# A nanobody against a glutaredoxin domain-containing protein

The surface this nanobody covers is made of helix ends and neighbouring loops, rich in small or nonpolar side chains and exposed backbone. It belongs to a glutaredoxin domain-containing protein from Microbacteriaceae.

Target sequence: MSASTTPAELPGTVLVYGRVDCTDTQRTRALLERLAVPAEFLDVESDAALAREAARLGGGPRVPVVRFPDGTVEVEPSDELVLDRLGLER

Starting nanobody: QVQLQESGGGLVQAGGSLRLSCAASAALSTFYQMGWYRQAPGKERAAAAAARGGTTVYAADSVKGRFTISRDNAKNTVYLQMNSLKPEDTAVYYCAAWDANRGYRFYWGQGTQVTVSS

This is the structural model for those sequences.
């Protein structure tokens, strides 16, 4: 499915499926913003299709689901794991 | 293998200016985003300014109006012009490039120290 909120013209963008009121979603988004990572937030409460896609990618209902541009997916990743995947470790 | 090398750091008095340079080993057009990051003593590394295709896409609130990112495509070089420097700008500054074609990750320079004295 070609999701209307997924930027097909922006390869290399990290996708974050999550909920605005989810603490783990907030933490991951803040990390990505602090490091100016090319990223898109996909609010699973705003669109049932996004919720289904997040559940498909993550294998269940947990959020955030983070899809890295190489297609790998992490569910509720730690900040350290995100940094490692993006080459941002100290 | 992308290599980035920063230069232009040093000691400068508050209110002064400094221009950092970052020479890349590949054409700048091969990177989706390039930027300048800084890490002050006791703080986490954070973006100061970033650009995509020559257009600024990020500037930290603490540097808006004072720092300008620019580039020279012929020299494969990105610049950070820092004006009205404050002691709070003291940090190691890193150049970074986001490579959307080779593993979708940042490549980093080694860093250059900027020290702003009062």

All structures here are models, and every effect on binding is a prediction drawn from them, not a measurement. Numbering runs sequentially along each chain, not by an antibody scheme. Each mutant carries one change to the nanobody and is compared with the parent sequence, the best design up to that point.

At the start, nanobody framework residues Tyr37, Glu44 through Ala47 and Trp108 lie against target Arg34 through Ala36, Gly87 and Leu88. The binding loops, CDR1 to CDR3, cover the adjoining surface.

## Around the target's Pro11 and Pro38

What does Tyr32→Met do in CDR1, where the tyrosine rests on target Pro38? The mutant ranks about the same and is not kept. Methionine touches Pro38 and also Gly12, so a flexible nonpolar chain seems able to stand in for the ring without improving on it.

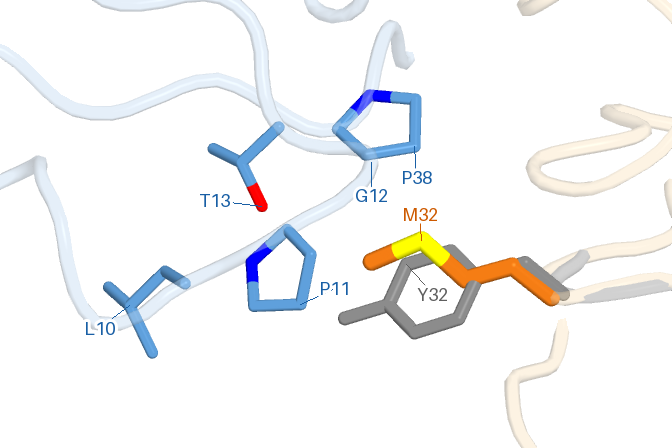
Tyr32→Met near target Pro11, Gly12 and Pro38, with the old side chain gray, the new one orange and target residues blue. Only one of the repeated predictions is pictured each time, with dashes for its possible hydrogen bonds; the description keeps to bonds found in a majority of the models.

How does Ala100→Gln fare in CDR3, where the alanine only grazes target Pro11 and Gly12? Predicted affinity holds level, and alanine stays. Glutamine hydrogen-bonds to the Pro11 backbone and lies against Gly12, but a bond at this edge may merely replace one to water.

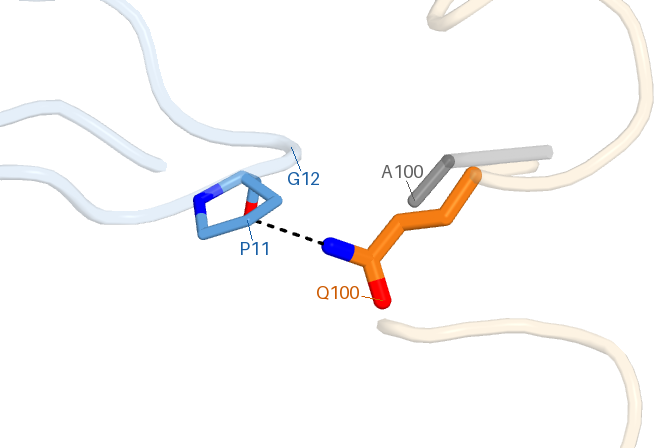
Ala100→Gln beside target Pro11 and Gly12.

What follows from Gln33→Glu in CDR1, where the glutamine hydrogen-bonds to the backbone of target Ala36 and contacts Pro38? The mutant is predicted to bind far worse, and no reliable bound arrangement emerges. Glutamine's amide can donate a hydrogen bond to a backbone carbonyl, while charged glutamate cannot, which probably matters here.

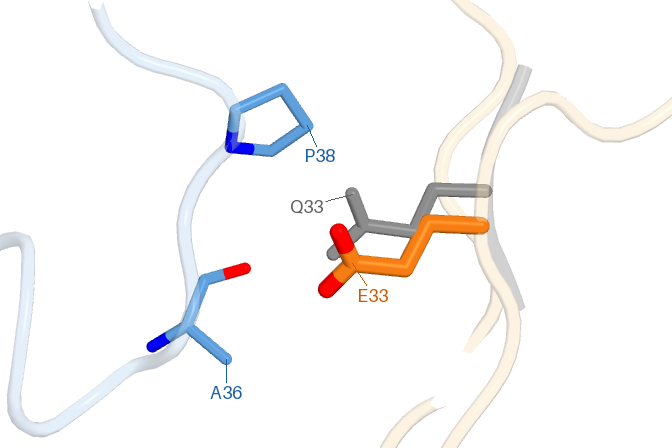
Gln33→Glu with target Ala36 and Pro38.

## The target's Val37 and Leu88 patch and its border

Nanobody Phe106, in CDR3, sits against target Val37 and Leu88 and shares a backbone hydrogen bond with Leu86; what does Phe106→Tyr do? It ranks worse, with an uncertain placement on the target. The added hydroxyl may lack room or a polar partner among these nonpolar side chains.

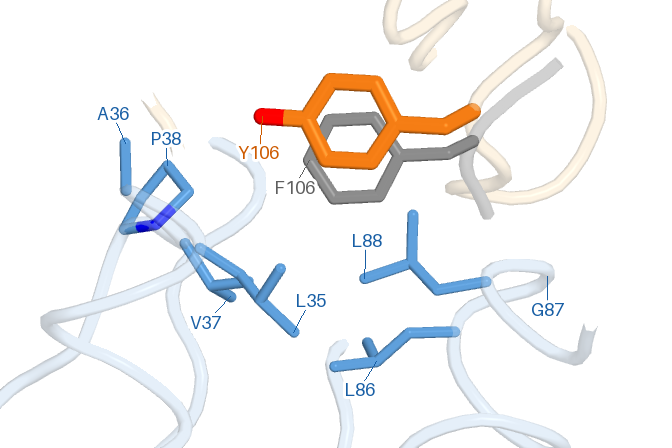
Phe106→Tyr among target Val37, Leu86 and Leu88.

What about Arg52→Phe in CDR2, where the arginine just brushes target Pro38? Predicted affinity falls sharply, and the complex cannot be modelled with confidence. So light a contact does not explain the loss. Arginine might support the loop's shape or complement the target's overall negative charge.

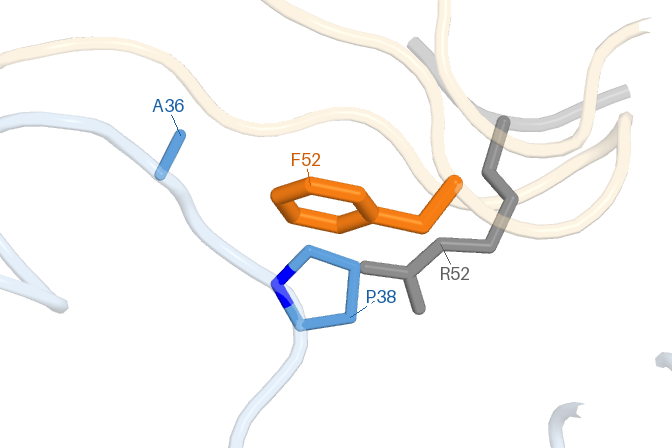
Arg52→Phe near target Ala36 and Pro38.

How does Phe106→Asn affect the spot where the ring meets target Val37 and Leu88? This mutant underperforms in silico and has no dependable binding position. A small polar amide is likely a poor substitute for a broad hydrocarbon face.

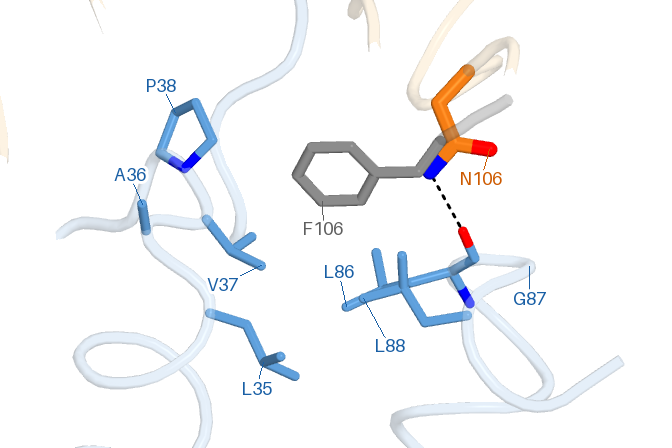
Phe106→Asn with target Val37, Leu86 and Leu88.

What happens with Gln33→Gly, which removes the side chain that meets target Ala36 and Pro38? The mutant ranks far worse, and its place on the target is unresolved. Glycine and glutamate both lack the amide, which points to its hydrogen bond as important, though glycine may also loosen the loop.

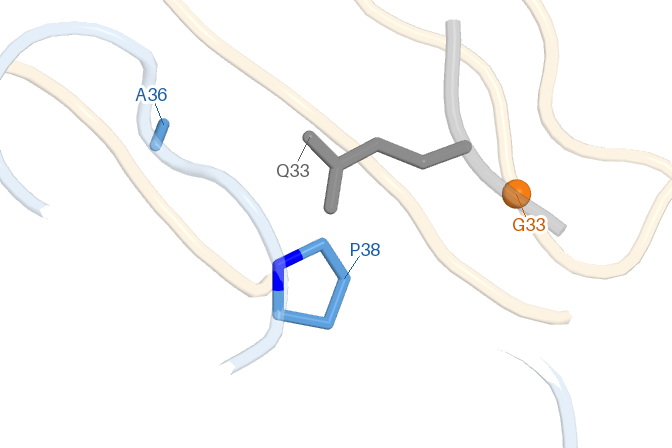
Gln33→Gly beside target Ala36 and Pro38.

Where does Phe106→Val lead, with a branched side chain replacing the ring against target Val37 and Leu88? It leads to a large fall in predicted affinity, without a trustworthy model of the complex. Being nonpolar is apparently not enough, and valine may be too short to reach the patch.

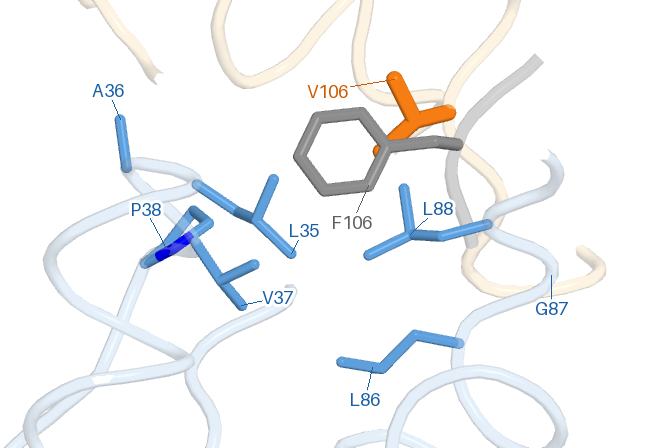
Phe106→Val among target Val37, Leu86 and Leu88.

And Phe106→His, which swaps the ring on target Val37 and Leu88 for a different one? It is predicted to bind far worse, with no well-defined placement. Histidine is aromatic but smaller and more polar, so the patch seems to need both the size and the nonpolar character of phenylalanine. The parent sequence is still the starting design.

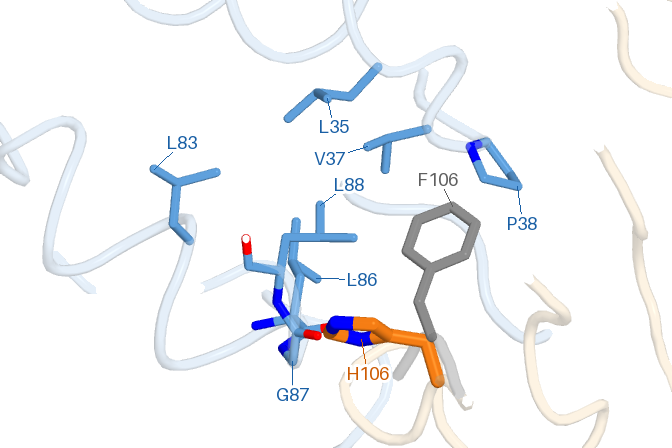
Phe106→His, laid onto the earlier design's pose, with target Val37, Leu86 and Leu88.

## CDR3 from the target's Gly12 to Gly87

Nanobody Trp98 hydrogen-bonds to the backbone of target Gly12 and packs against Gly12, Val37, Pro38, Pro69 and Leu86; what does Trp98→Arg bring? The mutant outperforms in silico and becomes the parent sequence. Arginine keeps the Gly12 hydrogen bond but gives up the ring's broad packing.

Its neighbours shift too. Nanobody Tyr32 moves from target Pro38 to Pro11 and Gly12, Gln33 loses its contact with Pro38, and Tyr104 trades target Asp70 for Pro11. The slimmer side chain may let the loops settle toward Pro11, and its positive charge may suit an acidic target, but the contacts alone do not establish the cause.

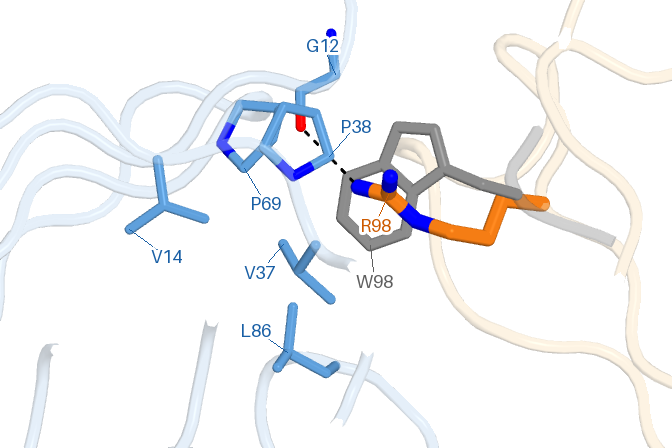
Trp98→Arg with target Gly12, Val37, Pro38, Pro69 and Leu86.

What is the effect of Tyr104→Leu, where the tyrosine now lies across target Pro11, Gly12 and Pro69? Predicted affinity falls steeply, and the binding position becomes uncertain. Flat aromatic rings often pack well on proline and glycine, and branched leucine probably cannot cover the same surface.

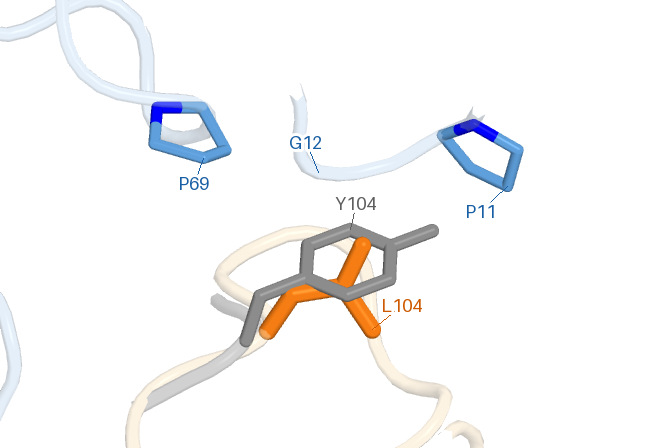
Tyr104→Leu beside target Pro11, Gly12 and Pro69.

In this parent sequence, nanobody Arg105 hydrogen-bonds to the backbone of target Asp84 and Arg85 and rests on Leu86 and Gly87; how does Arg105→Glu fare? It ranks far worse and yields no convincing complex. These target residues end a helix, where free backbone carbonyls favor positive hydrogen-bond donors. Glutamate offers the opposite charge and no donor.

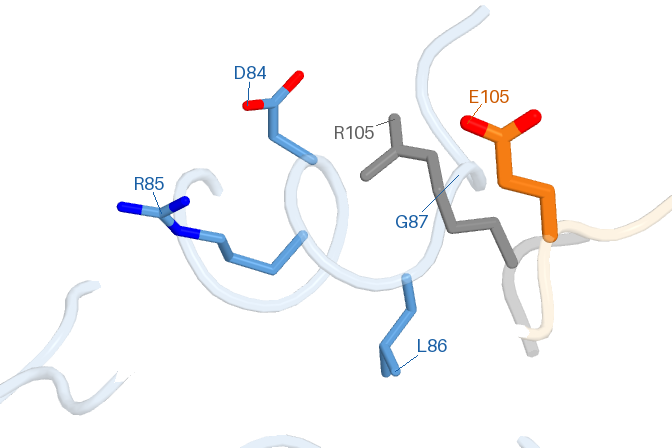
Arg105→Glu near target Asp84, Arg85, Leu86 and Gly87.

What does Arg105→Tyr do to the same contacts with target Asp84 through Gly87? The mutant underperforms by a wide margin in silico, and its placement is unreliable. Since a neutral ring also falls short, arginine's own reach, charge and donor groups probably all contribute.

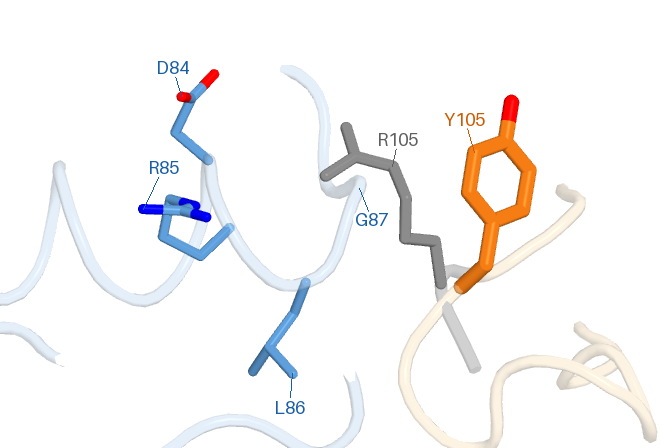
Arg105→Tyr, laid onto the earlier design's pose, with target Asp84 through Gly87.

## The target's Pro11 loop and its neighbours

Nanobody Tyr32 now hydrogen-bonds to the backbone of target Pro11 and lies against Pro11 and Gly12; what comes of Tyr32→Trp? The mutant is predicted to bind better and becomes the parent sequence, retaining Arg98. Tryptophan drops the hydrogen bond but spans Leu10, Pro11, Gly12 and Pro38. The wider nonpolar coverage likely outweighs the lost bond.

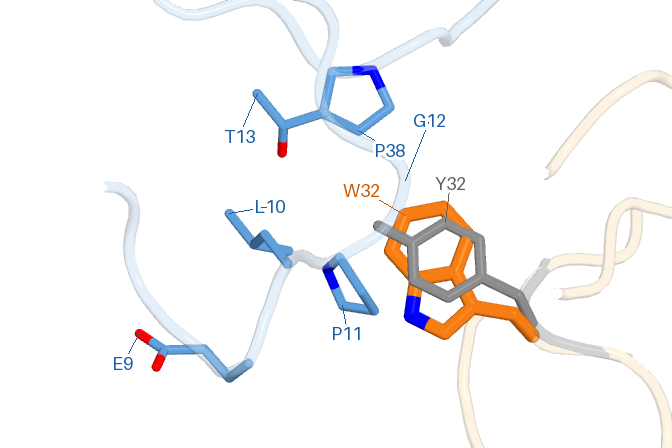
Tyr32→Trp with target Leu10, Pro11, Gly12 and Pro38.

How does Tyr104→Trp fare at the tyrosine's seat on target Pro11, Gly12 and Pro69? It ranks far worse. Tryptophan touches the same residues, while nanobody Arg98 loses the contact it makes with target Val37 in the parent sequence. The larger ring may disturb CDR3, although these contacts hardly account for so large a drop.

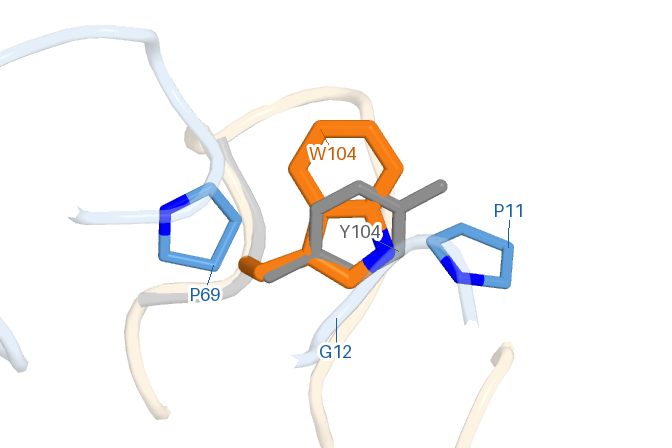
Tyr104→Trp beside target Pro11, Gly12 and Pro69.

What does Phe106→Tyr do in this background, where the phenylalanine packs against target Val37 and Leu86 and keeps its backbone bond to Leu86? Predicted affinity falls a long way, and no clear bound arrangement is found. The hydroxyl is disfavored in both backgrounds, consistent with a snug nonpolar site.

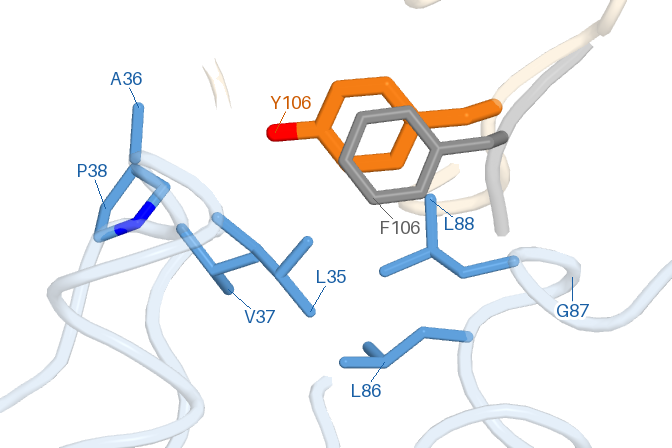
Phe106→Tyr among target Val37, Leu86 and Leu88.

What happens with Trp32→Asp, replacing the ring that covers target Leu10, Pro11, Gly12 and Pro38? The mutant is predicted to bind worse, and aspartate makes no lasting contact with the target. Nanobody Gln33 picks up target Pro38, and Arg98 leaves Val37 to pack on Gly12 and Pro38, while Phe106 loses its packing on Leu86. These shifts apparently cannot make up for a short, charged side chain at a largely nonpolar surface.

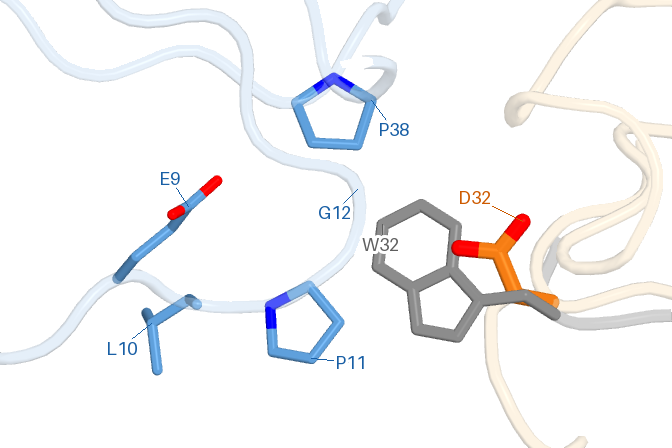
Trp32→Asp near target Leu10, Pro11, Gly12 and Pro38.

How does Tyr104→Ile change the fit over target Pro11, Gly12 and Pro69? In silico, it underperforms heavily. Isoleucine keeps Pro69 but leaves Pro11 and Gly12 for Phe68 and Arg85. Nanobody Trp32 also loses target Leu10, Arg98 loses Val37, and Arg105 loses its bond to the Arg85 backbone. Together with the leucine and tryptophan mutants, this suggests that a flat ring of tyrosine's size helps seat the loops.

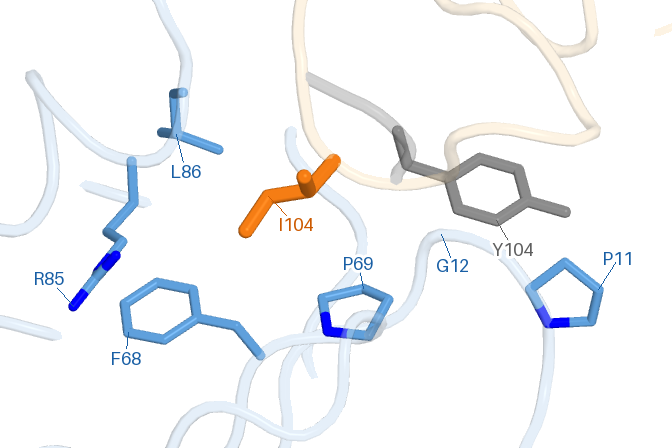
Tyr104→Ile with target Pro11, Gly12, Phe68, Pro69 and Arg85.

## What the target wants from a binder

The best design carries Trp98→Arg and Tyr32→Trp. It ranks far better than the starting nanobody, and its modelled interface is moderately confident.

Final nanobody: QVQLQESGGGLVQAGGSLRLSCAASAALSTFWQMGWYRQAPGKERAAAAAARGGTTVYAADSVKGRFTISRDNAKNTVYLQMNSLKPEDTAVYYCAARDANRGYRFYWGQGTQVTVSS

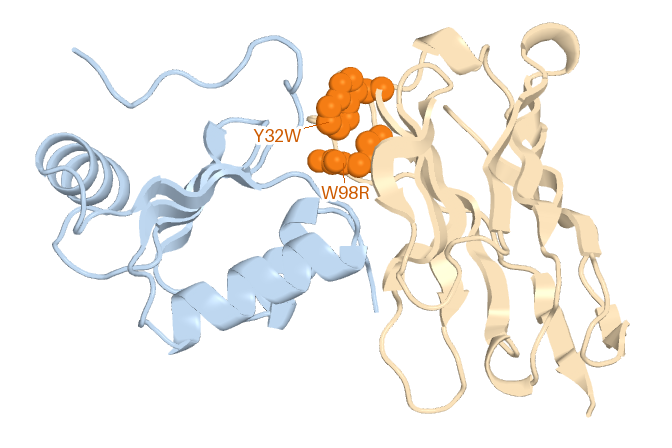
The whole final complex, with the target pale blue, the nanobody pale orange and the side chains that differ from the start as orange spheres.

The predictions favor nonpolar rings matched in size to each patch: nanobody Trp32 across target Leu10 through Gly12 and Pro38, Tyr104 over Pro11, Gly12 and Pro69, and Phe106 against Val37 and Leu86. They also favor side chains that donate hydrogen bonds to the target's backbone: nanobody Gln33 to Ala36, Arg98 to Gly12, and Arg105 to Asp84 and Arg85. Nanobody Arg52 appears worth keeping despite its slight contact, while position 100 accepts alanine or glutamine. The framework contacts with target Arg34 through Ala36, Gly87 and Leu88 persist, though no mutant tests them.

The predictions argue against acidic side chains at nanobody positions 32, 33 and 105, glycine at 33, phenylalanine at 52 and tyrosine at 105. They also disfavor branched or bulkier side chains at 104, and smaller or more polar ones at 106.